# Fitting a nanobody to ribosomal protein L29

The target was 50S ribosomal protein L29 from Candidatus Nomurabacteria, a component of the large ribosomal subunit. The site was mostly helical, with hydrophobic side chains set among polar and charged ones.

Target sequence, possibly a single domain: MKENNNIERNTNFDFKLPKSFKSTEDAEEFGKNATQKQIEVLKTRREQLLIEFQEEMKKSRNQKAANIATQAQFCREAFEAYEKKLKSIK

Starting nanobody: EVQLVESGGGLVQPGGSLRLSCAASGRTFSAVMLGWYRQAPGKGRELVAGIIYREGFPGYADSVKGRFTISRDNAKNTLYLQMNSLRPEDTAVYYCAFIFPNDNAPDPSLPHYWGQGTLVTVSS

The predicted pose of the binder on its target:
């Protein structure tokens, strides 16, 4: 069935979201090509990263906190690129 | 390139408050996080408060959480640290710094990635 195949492929596609971005350009390219569902998952991941940032700060793990902050910022850049593309279509 | 100037340090009694400022000038566009570090006599520098640049989202070391508040004014390129309920163990030179990803972390020996520091002494 096409709907089941699409749902499964969308689910597999969502499970294959990158665990991290390598750069601003990487994040922006992802965002430009993302589905709304992928962006919603990415927003949830960003929220979790912000919580983790605070936990690493409590432990004074400076570099770990900075690396987490970087990934949260890349998530934001990805969904900003998605939103910018939506506005340009309108 | 980047210049950082801390101010607001001084001598204060335990339980007192101080507000530190860090004026930033030059190029700041690569920073991911801004932070306040402190260095007590005979110890290394430790990060006590940080704020994610784009998010404005703060985080604190456990030793200062609830007492210190980091904030920024993007229009003035200024970072602040409000320090309340100060204790003698908060005595240190305080530095602000831009914090970059692993591969772009600033060299802590380069003076223009750190300000000169501002001394906070908490003593009766």
């Amino acid at each position: 069935m096409k709907e089941n195949n699409n749902i499964e492929r969308n689910t597999n596609f969502d499970f294959k979201l990158p665990k991290s971005f390598k750069s601003t350009e990487d994040a922006e390219e992802f965002g430009k090509n993302a589905t709304q569902k992928q962006i919603e998952v990415l927003k949830t991941r960003r929220e979790q990263l912000l919580i983790e940032f605070q936990e690493e700060m409590k432990k004074s793990r400076n570099q770990k906190a900075a690396n987490i902050a970087t990934q949260a910022q890349f998530c934001r850049e990805a969904f900003e690129a998605y939103e910018k593309k939506l506005k340009s279509i309108k | 390139e980047v210049q950082l100037v801390e101010s607001g340090g001084g001598l204060v009694q335990p339980g007192g408050s101080l507000r530190l400022s860090c004026a930033a000038s030059g190029r700041t566009f690569s920073a991911v996080m801004l932070g306040w570090y402190r260095q007590a006599p005979g110890k290394g520098r430790e990060l006590v408060a940080g704020i994610i640049y784009r998010e404005g989202f703060p985080g604190y070391a456990d030793s200062v959480k609830g007492r210190f508040t980091i904030s920024r004014d993007n229009a003035k390129n200024t970072l602040y640290l409000q320090m309340n309920s100060l204790r003698p163990e908060d005595t240190a030179v305080y530095y602000c710094a831009f914090i970059f990803p692993n591969d772009n972390a600033p060299d802590p020996s380069l003076p223009h990635y750190w300000g000169q520091g501002t001394l906070v002494t908490v003593s009766s």

Numbering runs sequentially along each chain rather than by an antibody scheme. Every structure and outcome here was computed, and nothing was tested at the bench. Each step mutated the working design, the best binder up to that point.

## S30G and V32T

We began in CDR1, where Ser30 had no steady contact and Val32 rested against the target's Ala69 and Thr70. The variant scored above the start and became the working design.

Thr32 hydrogen-bonded to Thr70 and packed against it and Gln73, which also gained bonds to the backbone of the binder's Ala31 and Tyr53. Threonine offers valine's shape with a hydroxyl, which probably suited these polar neighbours, though Gly30 may have contributed.

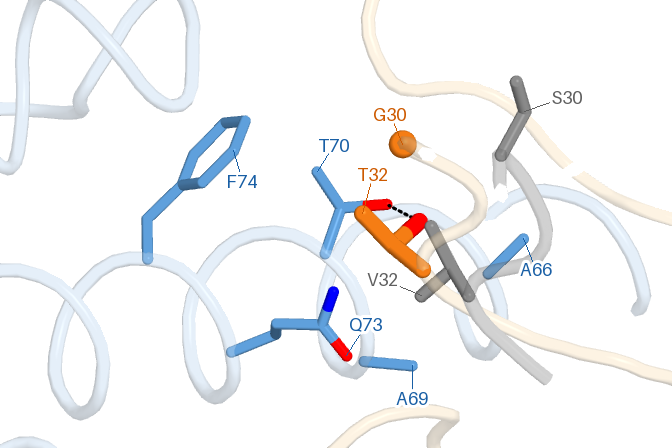
V32T and S30G near the target's Thr70 and Gln73, with old side chains gray, new ones orange and target residues blue. Each close-up shows one of several predicted models, with close polar atoms joined by dashes; only those that persist from model to model count as bonds in the text.

## G50N and P58V

In CDR2, Gly50 grazed the target's Phe53 and Met57, while the backbone of Pro58 bonded to its Gln54. This pair scored far below the working design, and the complex could not be placed reliably. Perhaps there was no room for a side chain at 50.

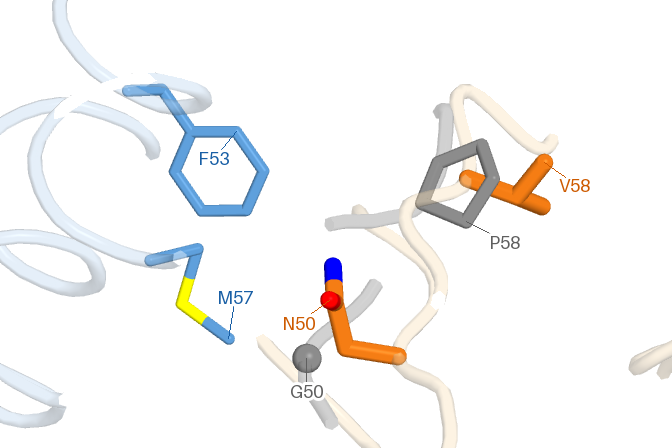
G50N and P58V with the target's Phe53 and Met57.

## M33L and P58I

Met33 in CDR1 lay on the target's Phe53, Ala66 and Ala69, and Pro58 still held Gln54. The result was about level, so the working design stayed.

Leucine covered the same hydrophobic patch, and isoleucine kept the backbone bond. Tolerance of a branched residue at 58 suggested that G50N had been the larger problem before.

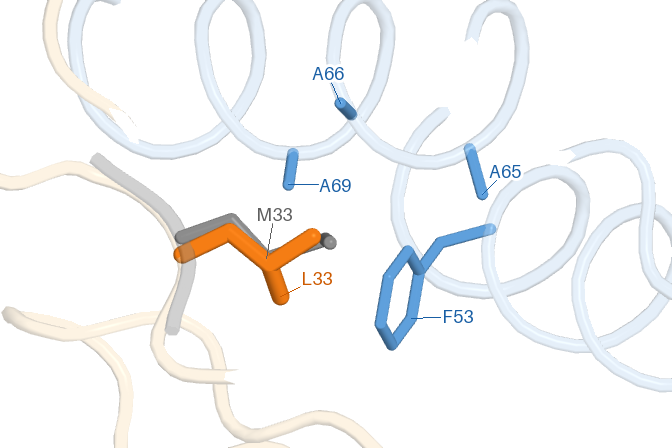
M33L beside the target's Phe53, Ala66 and Ala69.

## T32Q and M33V

Here two neighbours changed: Thr32, bonded to the target's Thr70, and Met33, on the hydrophobic patch. The variant came out far behind in the prediction.

Gln32 lost Thr70, Val33 reached only Phe53, and CDR2's backbone bonds to Gln73 disappeared. Glutamine was plausibly too long for its place, and valine too short.

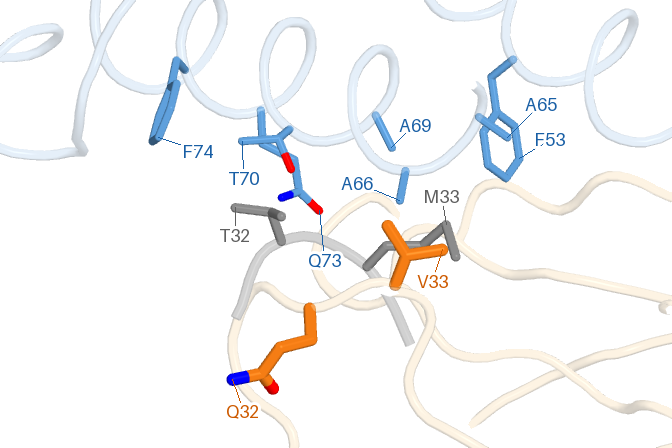
T32Q and M33V facing the target's Phe53, Ala69, Thr70 and Gln73.

## I52L and G59K

Back in CDR2, Ile52 packed against the target's Phe53 and Ala69, and Gly59 brushed Phe53 and Met57. The pair scored far below the working design, with no dependable binding geometry. Lysine may have crowded this hydrophobic surface, or leucine's different branching may have fitted poorly.

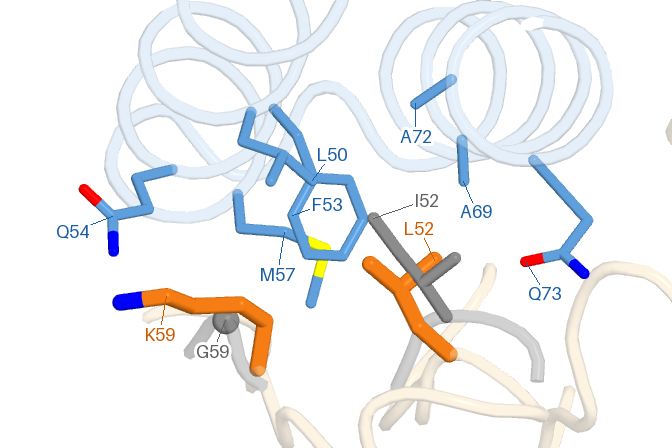
I52L and G59K near the target's Phe53, Met57 and Ala69.

## E55R and G59P

CDR2's Glu55 formed salt bridges with the target's Arg46 and Arg76, and Gly59 sat lightly by Phe53 and Met57. This variant fell far behind in the prediction, its placement uncertain.

An arginine facing other arginines would be expected to repel them. However, both replacements of Gly59 had now accompanied large losses, so that position might also have mattered.

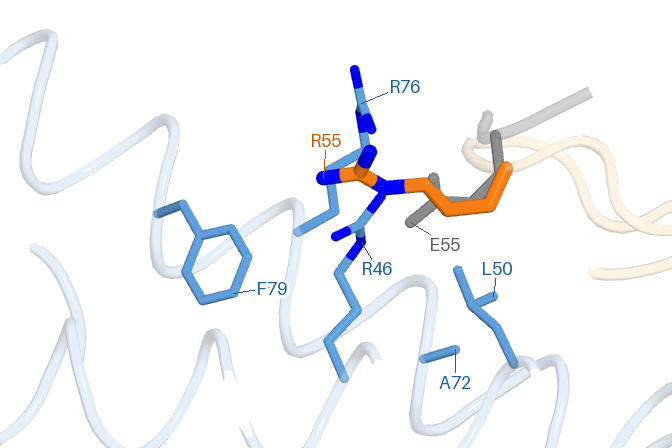
E55R, laid onto the earlier design's pose, near the target's Arg46 and Arg76.

## M33L and P108F

Next, the mutation of Met33, on the target's Phe53, Ala66 and Ala69, was paired with one at Pro108, a CDR3 residue without steady contact. The variant came out ahead in the prediction, and both mutations were carried forward.

Leu33 kept the patch, Phe108 just reached the target's Asn67, and the binder's Glu55 added packing against Leu50. These small shifts did not clearly explain the gain.

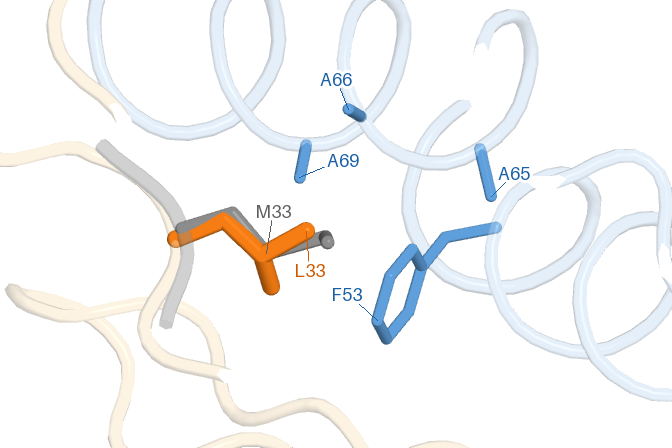
M33L against the target's Phe53, Ala66 and Ala69.

## T32V and Y53P

The binder's Thr32 bonded to the target's Thr70, and its Tyr53 used the backbone to bond to Gln73. Replacing both scored far below the working design.

Both bonds vanished, along with the one from the binder's Ala31 to Gln73. Valine lacks a hydroxyl and proline a backbone NH, so either could have weakened this polar network.

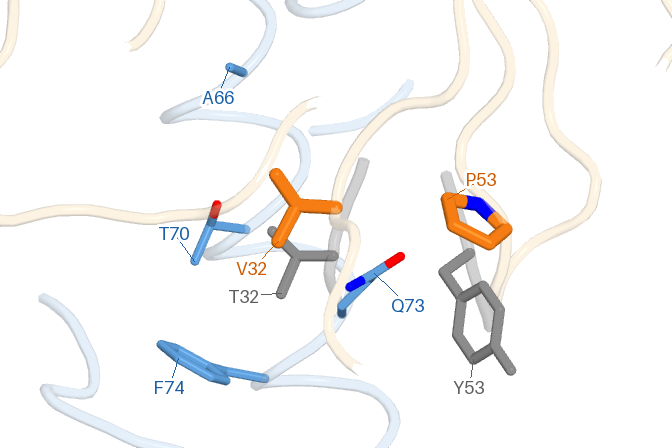
T32V and Y53P near the target's Thr70 and Gln73.

## L33V and F108G

Leu33 spanned the hydrophobic patch, while Phe108 only skimmed the target's Asn67. With both made smaller, the design came out far behind in the prediction.

Val33 held only Ala69, and Gly108 made no steady contact. Valine again appeared too short, although glycine may also have loosened CDR3.

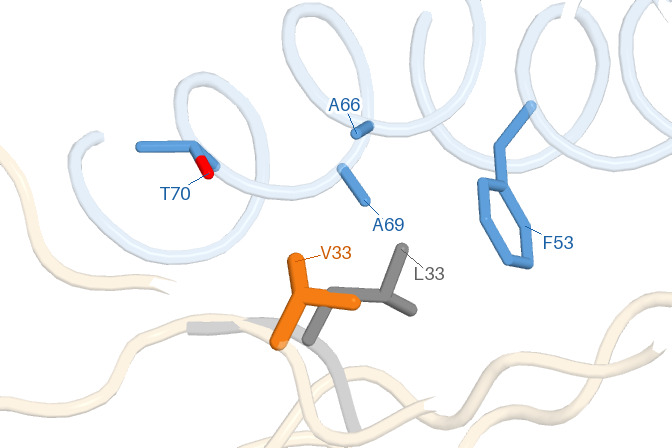
L33V with the target's Phe53, Ala66 and Ala69.

## F57V and H112Y

CDR2's Phe57 packed on the target's Leu50, Phe53 and Gln54, whereas CDR3's His112 had no steady partner. The score hardly moved, and neither mutation was kept.

Val57 gave up Phe53 but retained the others, and Tyr112 found no partner. A smaller hydrophobic group apparently sufficed at 57.

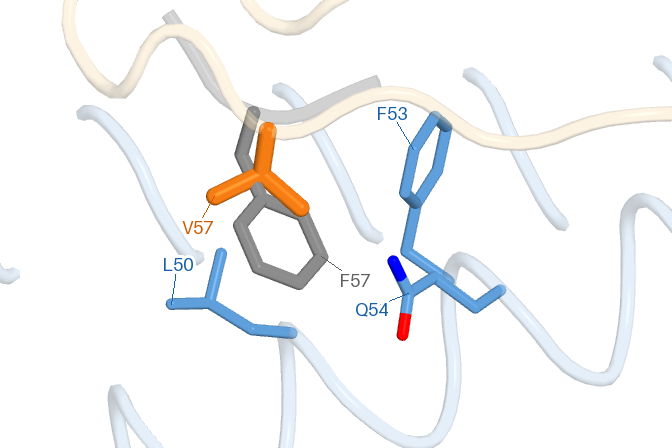
F57V beside the target's Leu50, Phe53 and Gln54.

## P58D and S109E

This step put acids at Pro58, backbone-bonded to the target's Gln54, and at CDR3's Ser109, which grazed Gln63, Ala66 and Asn67. It scored below the working design.

Asp58 kept the bond, but Glu109 made no steady contact. The binder's Phe57 left the target's Phe53, and its Tyr53 lost Gln73, suggesting that CDR2 had shifted.

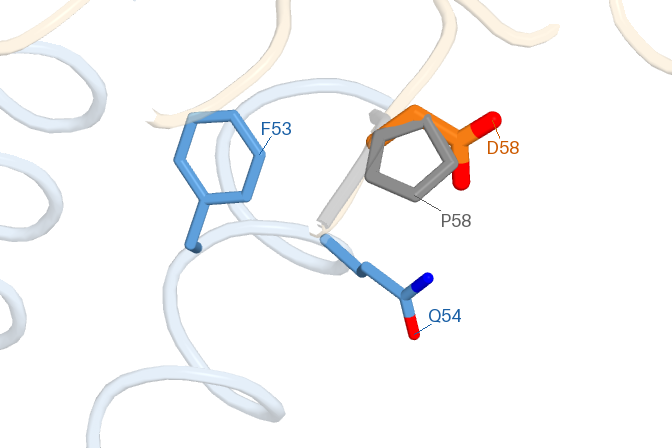
P58D near the target's Phe53 and Gln54.

## Y53L and D107W

The binder's Tyr53 made its backbone bond to the target's Gln73, and CDR3's Asp107 lightly met Asn67. The prediction was essentially a tie, leaving the working design in place.

Leu53 preserved the bond, suggesting that the backbone mattered more than the ring. Trp107 added a backbone bond to Asn67 without evident benefit.

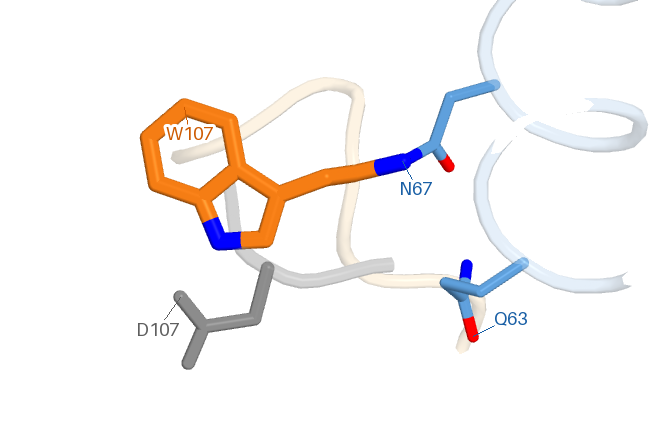
D107W near the target's Gln63 and Asn67.

## F108M and S109K

Both CDR3 residues lay at the fringe, Phe108 by the target's Asn67 and Ser109 by Gln63, Ala66 and Asn67. The variant scored about even and was not adopted. Neither new side chain made steady contact, so those light touches probably counted for little.

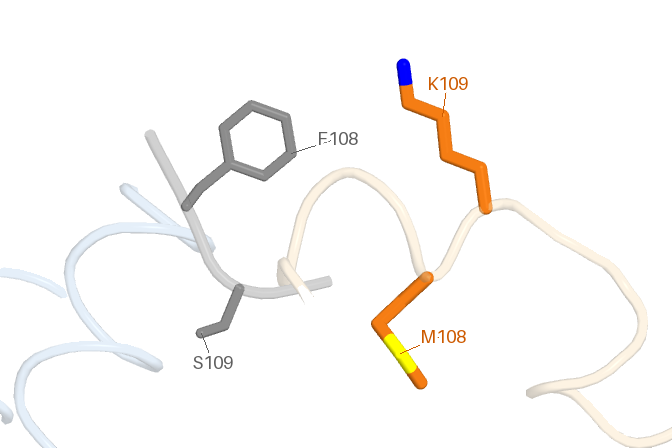
F108M and S109K, with the old binder laid onto the new pose and no target residue close enough to draw.

## L33Q and F57Q

Glutamine replaced Leu33, on the target's Phe53, Ala66 and Ala69, and Phe57, on its Leu50, Phe53 and Gln54. The result scored far below the working design.

Gln33 bonded to the backbone of Ala66 but packed only on Ala69, and Gln57 merely brushed its neighbours. A new hydrogen bond apparently could not repay the lost hydrophobic packing.

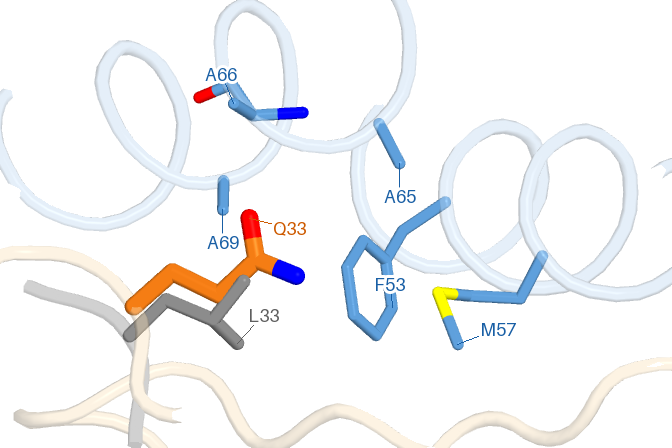
L33Q facing the target's Phe53, Ala66 and Ala69.

## R54Y and L110F

CDR2's Arg54 formed salt bridges with the target's Glu77 and Glu80 and lay against Gln73, while CDR3's Leu110 had no steady contact. The pair came out behind in the prediction.

Tyr54 kept Gln73 and packed on Arg76, but the salt bridges were gone, and Phe110 found no partner. Losing the charge pairing was the likelier cause.

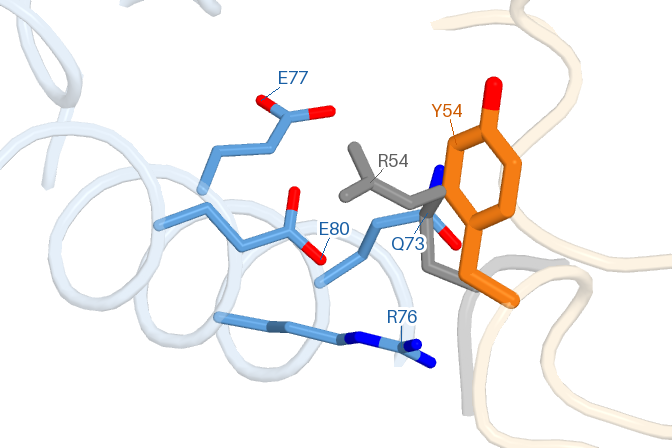
R54Y among the target's Gln73, Arg76, Glu77 and Glu80.

## L33I and N102S

Leu33 covered the hydrophobic patch, and CDR3's Asn102 grazed the target's Lys22. Mutating them scored below the working design.

Ile33 packed on Ala69 and Thr70, abandoning Phe53 and Ala66, while Ser102 made no steady contact. Like valine, isoleucine branches next to the backbone, which may have kept it from spanning the patch.

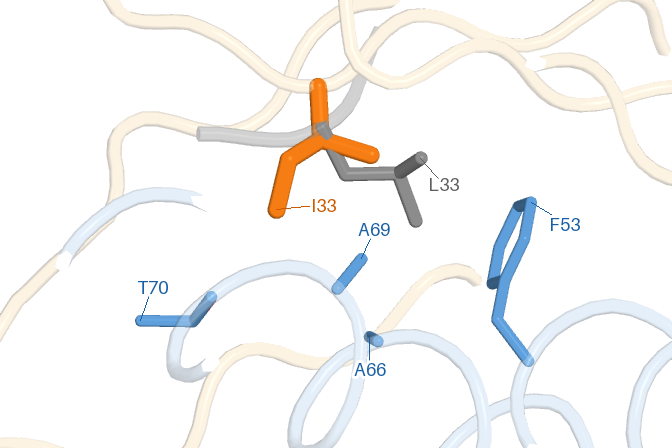
L33I with the target's Phe53, Ala66, Ala69 and Thr70.

## What the predictions favored

The best design carried S30G, V32T, M33L and P108F. It scored above the start, with a moderately confident predicted interface.

Final nanobody: EVQLVESGGGLVQPGGSLRLSCAASGRTFGATLLGWYRQAPGKGRELVAGIIYREGFPGYADSVKGRFTISRDNAKNTLYLQMNSLRPEDTAVYYCAFIFPNDNAPDFSLPHYWGQGTLVTVSS

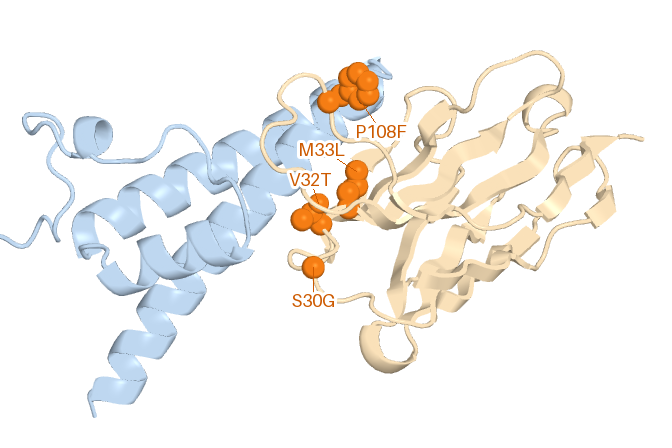
The whole final complex, with the target pale blue, the binder pale orange and side chains that differ from the start as orange spheres.

Because mutations came in pairs, the lessons for individual positions remain inferences. The predictions favored hydrophobic cover around the target's Phe53: leucine or methionine at binder position 33, isoleucine at 52, and phenylalanine or valine at 57. Beside that core, they favored threonine at 32 for the target's Thr70, and backbone bonds from 31, 53 and 54 to its Gln73. They also favored matched charges, with the binder's Arg54 facing Glu77 and Glu80, and its Glu55 facing Arg46 and Arg76.

The CDR3 fringe appeared more forgiving, though glycine at 108 and glutamate at 109 accompanied losses. The predictions argued for avoiding valine, isoleucine or glutamine at 33, glutamine at 32 or 57, proline at 53, removal or reversal of the charges at 54 and 55, and replacement of the glycines at 50 and 59.